Engineer: Which surface of the target does this binder cover? The target is a bacterial transcriptional regulator, the AbiEi antitoxin of a type IV toxin-antitoxin system, and the minibinder has 83 residues.

Target: MSNVLTKQIRERIVSQGENSLYMVRDFADLNNDGLVTRALSRLEKDGMLIRISQGIYLYPQRNRFGILKPNIDEIAAAIAQKDKARIIPSGLTALNKLGLSTQVTMNAVYLTDASAREIKIGNRTIVFKRSAPRNFAYKTDIFPLVVGAMKEIGEANLTENQLSIIKETINRCEDKEAIMYDYNIAPGWIRKKLKI

Starting binder: HHPTPAEAEQIRREAEQVIQPIRRQMADVRETGGREGDYEDLLSQLRNARALARDPDIRQLFDDGADEVRDLQRELEAEAAAQ

Backbone model:
């Protein structure tokens, strides 16, 4: 019985392709979470899957020199997609992505419009913090990072050098209409600092 | 037998697909201060990839990566000793 279920799960994973993540709930249609859990563990023991976190398995992409693992941002995005959630990098992660900090922290922090979660990936942790849906209304990829970084620094602590770097980053964005749209929905104190 | 230029380029691209994540992990190790297990994991990955390479130029790419990891280790150990 369990070998039949394991074969069904293997076939589904192969059919969906390499570089994909799996959790027990991805097989909810089989209506047997206990056996699915054991099957995924068996596929990991057999070398087909890699456990990247408790309950999360990767069907890895390989080349002639080994396994190609996704990075932490790619893992976070894949998890969010399965949760049908939107995410935005935030906190120190946003600072790092804008070049305002060289620190790579143990926590990779994202705002989500779904439930808060913490997911350990090796020595690091993906942290999803719940945020209001309006915070996902930005049209550009850059403005959520800017808002997140400025909030992490704090209005009182924002330096002119940091502000200059932020303004340069915004100016490099080609879609000026989307930038203006995003500027007009940003928090008031952020608009006053940016003055675009 | 020698690979064609197109085959050699593909092999190099595949080697780079292994090396790039390792270089990103080195950046993480540098910022967190690194533990002995962190370096050994990176060196093991490079050694395993090198063992699968037949082309001396490709082996050199993995050897260069291993030298970078060892340089990082020496640098961080020297910084810790100066503290």
């Amino acid at each position: 019985m369990s070998n039949v279920l394991t074969k069904q799960i293997r076939e589904r994973i192969v059919s969906q392709g390499e570089n994909s993540l799996y959790m027990v709930r991805d097989f909810a249609d089989l209506n047997n979470d206990g056996l699915v859990t054991r099957a995924l563990s068996r596929l990991e023991k057999d070398g087909m899957l890699i456990r990247i976190s408790q309950g999360i398995y990767l069907y890895p992409q390989r080349n002639r020199f080994g396994i190609l693992k996704p990075n932490i941002d790619e893992i976070a995005a894949a998890i969010a997609q399965k949760d049908k959630a939107r995410i935005i990098p935030s906190g120190l992660t946003a600072l790092n992505k804008l070049g305002l900090s060289t620190q790579v922290t143990m926590n990779a922090v994202y705002l989500t419009d779904a439930s808060a979660r913490e997911i350990k990936i090796g020595n690091r942790t993906i942290v999803f913090k719940r945020s209001a849906p309006r915070n996902f209304a930005y049209k550009t990829d850059i403005f959520p990072l800017v808002v997140g970084a400025m909030k992490e620094i704090g209005e009182a602590n924002l330096t002119e050098n940091q502000l200059s770097i932020i303004k340069e980053t915004i100016n490099r964005c080609e879609d000026k209409e989307a930038i203006m749209y995003d500027y007009n929905i940003a928090p008031g104190w952020i608009r006053k600092k940016l003055k675009i | 037998h020698h690979p064609t230029p197109a085959e050699a380029e593909q092999i190099r691209r595949e080697a780079e697909q292994v090396i790039q994540p390792i270089r990103r992990q080195m950046a993480d190790v540098r910022e967190t201060g690194g533990r002995e297990g962190d370096y050994e994991d990176l060196l093991s990955q490079l050694r395993n990839a090198r063992a699968l390479a037949r082309d001396p130029d490709i082996r050199q790419l993995f050897d260069d990566g291993a030298d970078e990891v060892r340089d990082l280790q020496r640098e961080l150990e020297a910084e810790a000793a100066a503290q």

Analyst: Mostly loops. The binder's three helices gather around the target's Phe65, in a loop that includes Asn63, Arg64 and Leu68. Farther along, the binder reaches the target's Val104, Asn123 and Arg124. Every structure and binding outcome here is computed, not measured.

Engineer: Would you expect I58V to loosen the binder's hold?

Analyst: No, the predicted hold is about the same. In the binder's third helix, valine still rests against the target's Phe65, although the binder's Ala53 loses touch with that ring. A slightly smaller hydrophobic side chain seems sufficient. The starting design remains the running best.

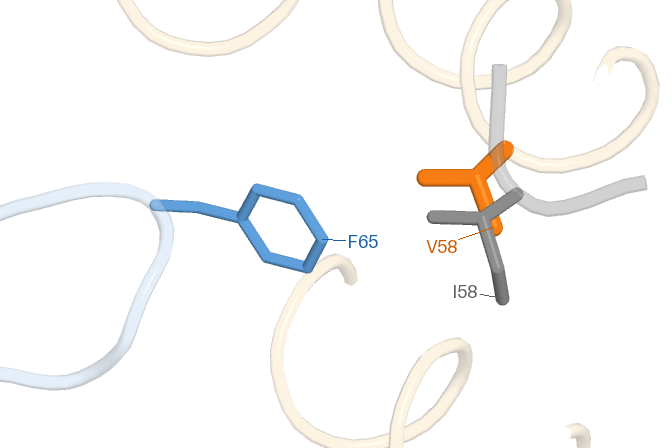
I58V beside the target's Phe65, with the old side chain gray, the new one orange and target residues blue. Dashes in these pictures mark polar contacts in a single prediction; the discussion ignores those that don't recur across predictions.

Engineer: Briefly: E14T+V18L+A53G and binding?

Analyst: Predicted to impair it severely, with no reliable placement of the binder. All three original residues touch the target's Phe65, and Glu14 also forms a salt bridge with its Arg64. Lost charge, crowding by leucine or a floppier loop at glycine could each matter, but this trial can't separate them. None is kept.

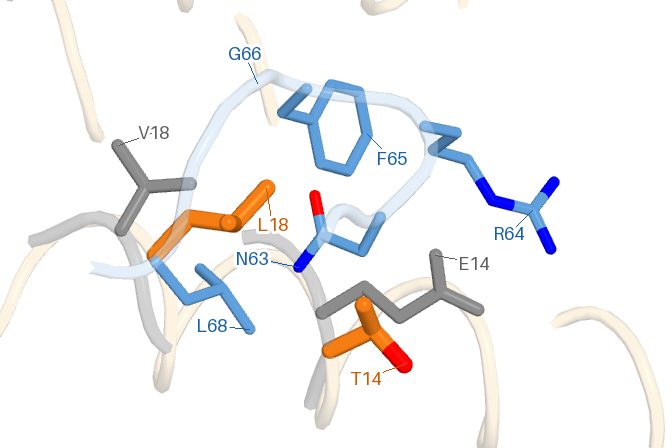
E14T and V18L laid onto the earlier pose, with the target's Asn63, Arg64, Phe65, Gly66 and Leu68.

Engineer: If we make R24V, do we lose affinity?

Analyst: No, predicted affinity is roughly kept. Arg24, in the binder's first helix, only grazes the target's Asn71, and valine makes no lasting contact. There appears to be little to lose in this pose. The running best stands.

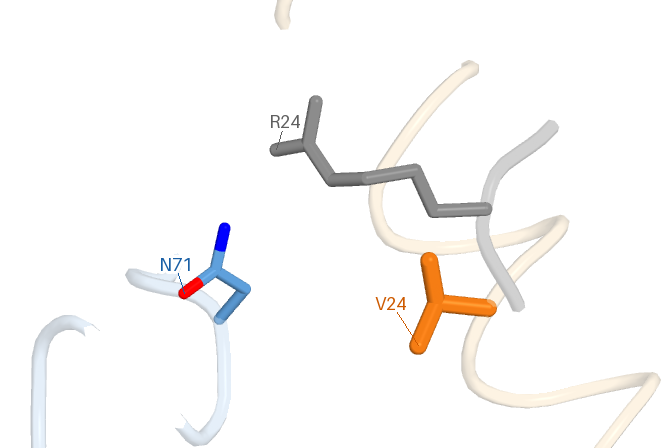
R24V near the target's Asn71.

Engineer: Would you expect D28E to loosen the hold?

Analyst: No, it tightens the modelled hold. In the first helix, Asp28 forms a salt bridge with the target's Arg124. Glutamate keeps that bridge and also lies against Arg124 and the target's Val104, so its extra methylene probably adds useful contact. This becomes the running best.

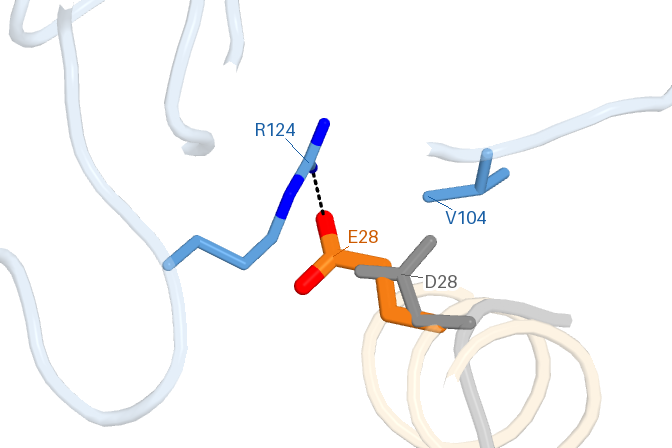
D28E with the target's Val104 and Arg124.

Engineer: Briefly: I11L and binding?

Analyst: No real predicted effect. Leucine meets the target's Arg64 and Phe65 as isoleucine does, suggesting either greasy shape fits. The binder's Val18 gains contact with the target's Gly66, while its Glu14 loses a hydrogen bond to the Arg64 backbone. Ile11 stays.

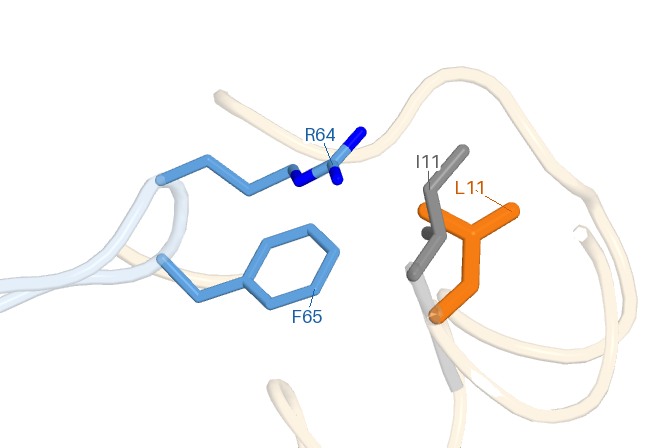
I11L against the target's Arg64 and Phe65.

Engineer: If we make Q17A, do we lose affinity?

Analyst: No, computed affinity holds about level. Alanine still touches the target's Leu68 but can't make glutamine's hydrogen bond to its Asn63. The binder's Glu14 also loses some contact with the target's Arg64. Those interactions seem dispensable, but the swap isn't adopted.

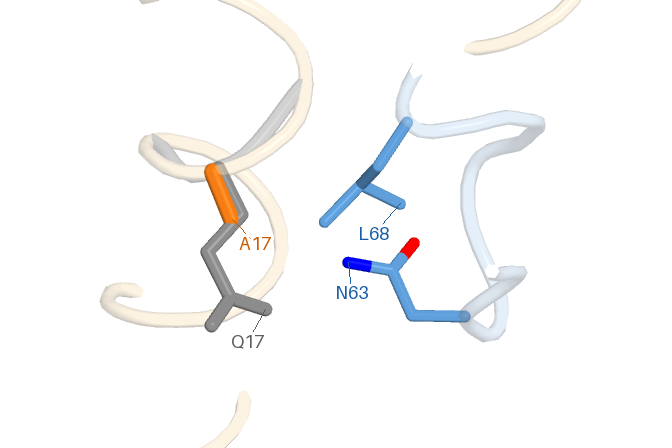
Q17A with the target's Asn63 and Leu68.

Engineer: Would you expect E14K to loosen the hold?

Analyst: Yes, the predicted hold loosens drastically, and the binder has no dependable position. Glu14 sits against the target's Asn63, Arg64 and Phe65, with hydrogen bonds to the first two and the salt bridge to Arg64. Lysine puts a positive charge beside that arginine, probably turning attraction into repulsion. Glu14 stays.

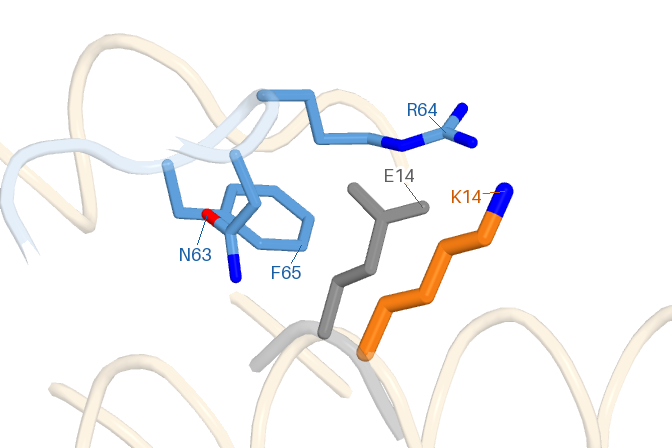
E14K laid onto the earlier pose, with the target's Asn63, Arg64 and Phe65.

Engineer: Briefly: Q45Y and binding?

Analyst: It greatly impairs predicted binding. Gln45, in the second helix, just brushes the target's Lys69. Tyrosine instead lies against the target's Ile67 and Leu68, the binder shifts, and its Glu28 leaves the target's Val104. The bulky ring may gain local contact at the expense of the overall fit. It's discarded.

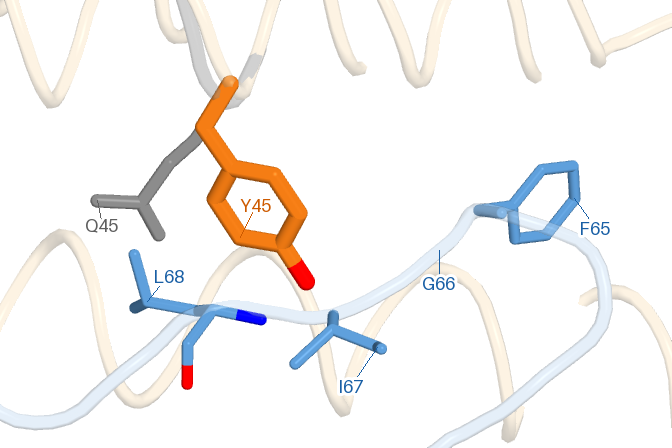
Q45Y, with the old binder laid onto the new pose, beside the target's Phe65, Gly66, Ile67 and Leu68.

Engineer: If we make Q17D, do we lose affinity?

Analyst: No, predicted affinity barely moves. Like alanine, aspartate keeps contact with the target's Leu68 and gives up the hydrogen bond to its Asn63. The binder's Val18 picks up the target's Gly66. Position 17 looks tolerant, and the running best is unchanged.

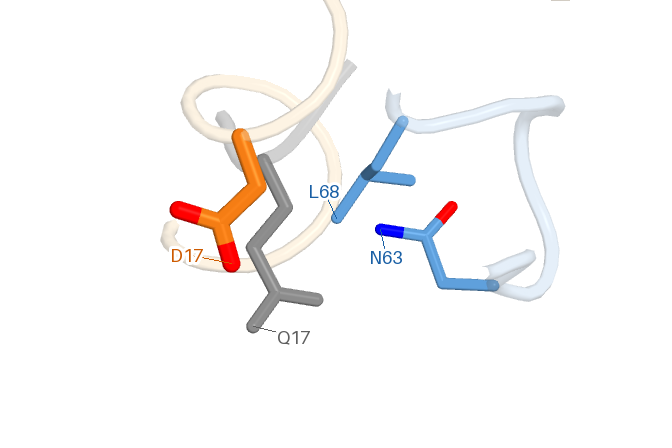
Q17D with the target's Asn63 and Leu68.

Engineer: Would you expect I58E to loosen the hold?

Analyst: Yes, the modelled hold is far looser, with no trustworthy docking. Isoleucine and valine both offer the target's Phe65 a nonpolar surface. Glutamate would bring a charge into that cluster, where shedding its water is likely costly. Ile58 stays.

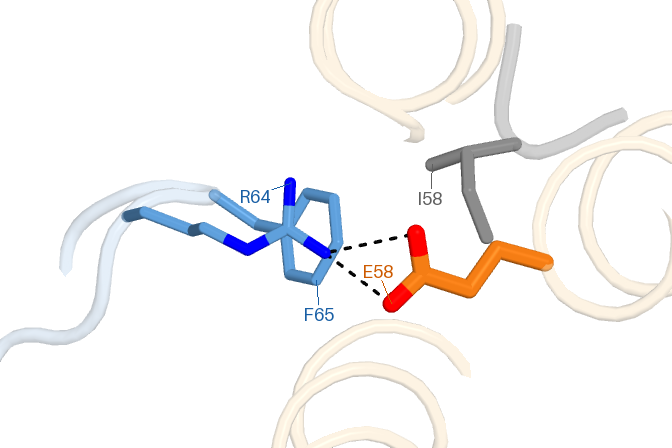
I58E near the target's Arg64 and Phe65.

Engineer: Briefly: I11V+I58K+F62H and binding?

Analyst: Predicted to impair it heavily, leaving the binder's placement uncertain. All three original side chains surround the target's Phe65. The swaps shrink one, charge another and make the last more polar, plausibly spoiling the pocket. Blame can't be assigned singly, and the set is dropped.

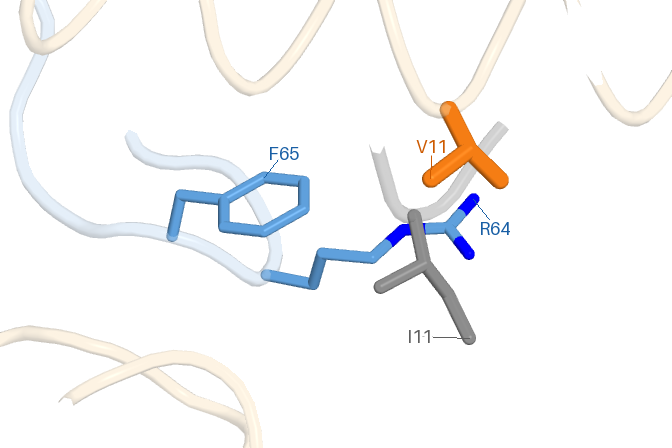
I11V with the target's Arg64 and Phe65.

Engineer: If we make P21A, do we lose affinity?

Analyst: No, we gain a great deal of predicted affinity. Pro21, within the first helix, only skims the target's Lys69. Alanine settles against the target's Leu68, as does the binder's Val18. The binder's Arg24 gains a backbone hydrogen bond with the target's Asn71 and contact with its Glu74. In exchange, the binder's Glu28 and Glu31 leave the target's Val104, and its Asp38 loses a hydrogen bond to the target's Asn123.

Proline lacks the backbone hydrogen that a regular helix needs, so removing it may let this helix seat better. This is the new running best.

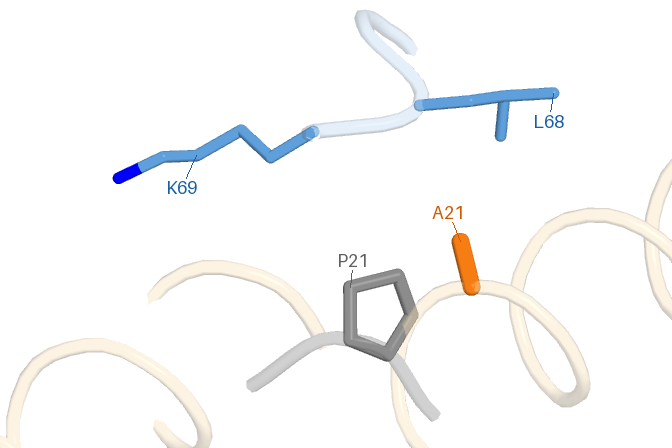
P21A beside the target's Leu68 and Lys69.

Engineer: Would you expect E28D+T32S+S44A to loosen the hold?

Analyst: No, the predicted hold tightens. The binder's Glu28 by now touches the target's Asn71, Ile72 and Arg124. Aspartate keeps the first two, including a hydrogen bond to the Ile72 backbone, but gives up Arg124 and its salt bridge. Ser32 meets the target's Met106 and Arg124 as threonine does, and neither residue at binder position 44 makes steady contact.

Elsewhere, the binder's Arg24 and Arg35 gain contact with the target's Asn71 and Asn123, respectively. Its Glu31 is also no longer close to the target's Asp73, which may ease repulsion. No single swap can be credited, and all three enter the running best.

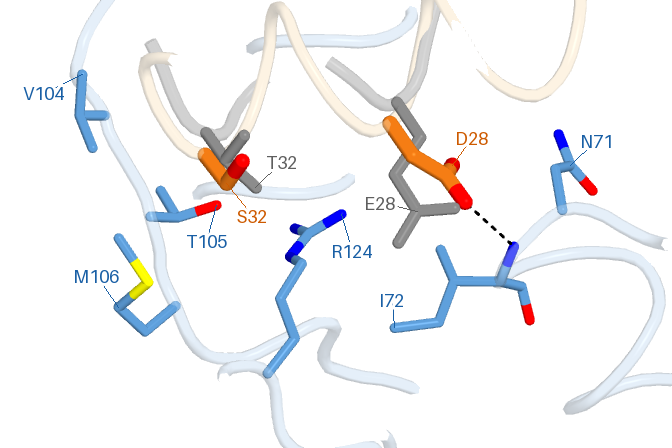
E28D and T32S with the target's Asn71, Ile72, Val104, Thr105, Met106 and Arg124.

Engineer: Briefly: A15Q and binding?

Analyst: Essentially no computed effect. Glutamine touches the target's Phe65 as alanine does, perhaps because this first-helix position leaves room for a polar tip to point away. Ala15 stays.

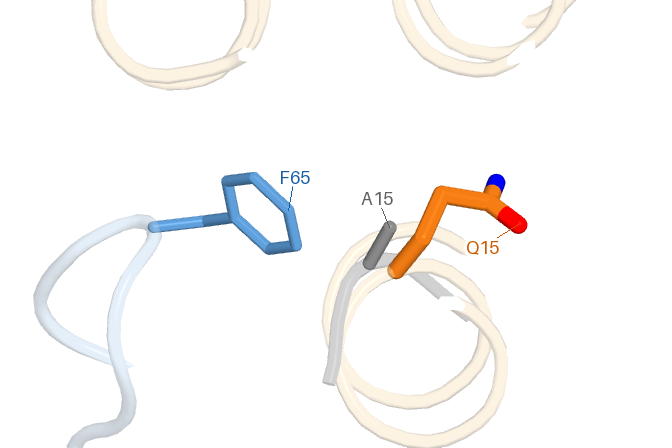
A15Q next to the target's Phe65.

Engineer: If we make E14K+Q25N+E31P, do we lose affinity?

Analyst: Yes, predicted affinity falls steeply, and no convincing complex emerges. The binder's Gln25 hydrogen-bonds to the backbone of the target's Lys69. Its Glu31 makes a backbone-to-backbone hydrogen bond with the target's Thr105 and a salt bridge with Arg124. Shorter asparagine and rigid proline could disturb these, but E14K alone is already very damaging in an earlier design, so their effects remain unknown. All are dropped.

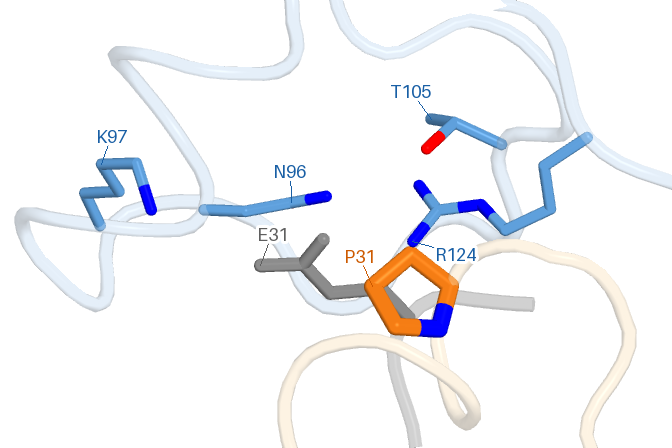
E31P laid onto the earlier pose, with the target's Asn96, Lys97, Thr105 and Arg124.

Engineer: Would you expect E14D to loosen the hold?

Analyst: No, the predicted hold is about unchanged. Aspartate loses the hydrogen bond to the backbone of the target's Arg64 but keeps the salt bridge and the other contacts. Set beside lysine, this suggests charge matters more than length. The running best keeps Glu14.

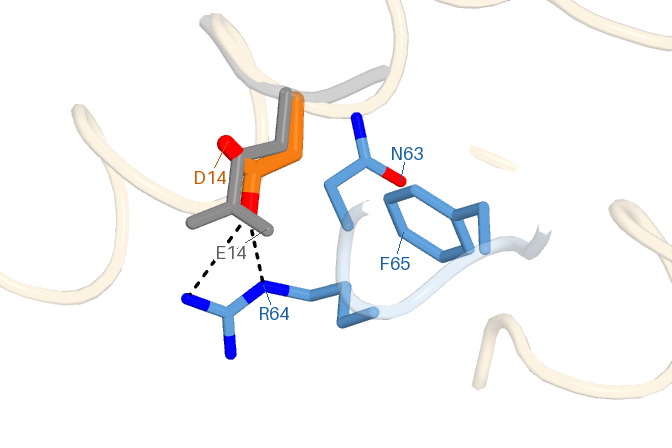
E14D with the target's Asn63, Arg64 and Phe65.

Engineer: Which design is best overall?

Analyst: The one carrying P21A+T32S+S44A, with position 28 back at aspartate. It's predicted to bind far better than the start, with a confidently modelled interface.

Final binder: HHPTPAEAEQIRREAEQVIQAIRRQMADVRESGGREGDYEDLLAQLRNARALARDPDIRQLFDDGADEVRDLQRELEAEAAAQ

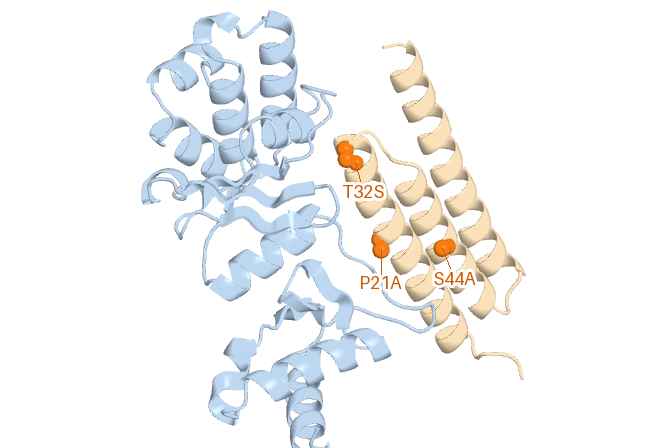
The final complex, with the target pale blue, the binder pale orange and side chains that differ from the start as orange spheres.

Engineer: So what does this target want from a binder?

Analyst: The predictions favor a hydrophobic pocket for the target's Phe65, formed by the binder's Ile11, Ala15, Val18, Leu52, Ile58 and Phe62, and an acidic residue at binder position 14 facing the target's Arg64. They favor alanine over proline at 21, against the target's Leu68.

Beyond that, the best model pairs the binder's Arg24, Glu31 and Asp41 with the target's oppositely charged Glu74, Arg124 and Lys69, though those bridges aren't tested individually. Binder position 28 is acidic throughout, and its preferred length may depend on its surroundings. Positions 15 and 17 tolerate the swaps tried, as do 11 and 58 when the swap is a similar hydrophobic residue. The predictions argue against a charge at 58, lysine at 14 and a bulky tyrosine at 45.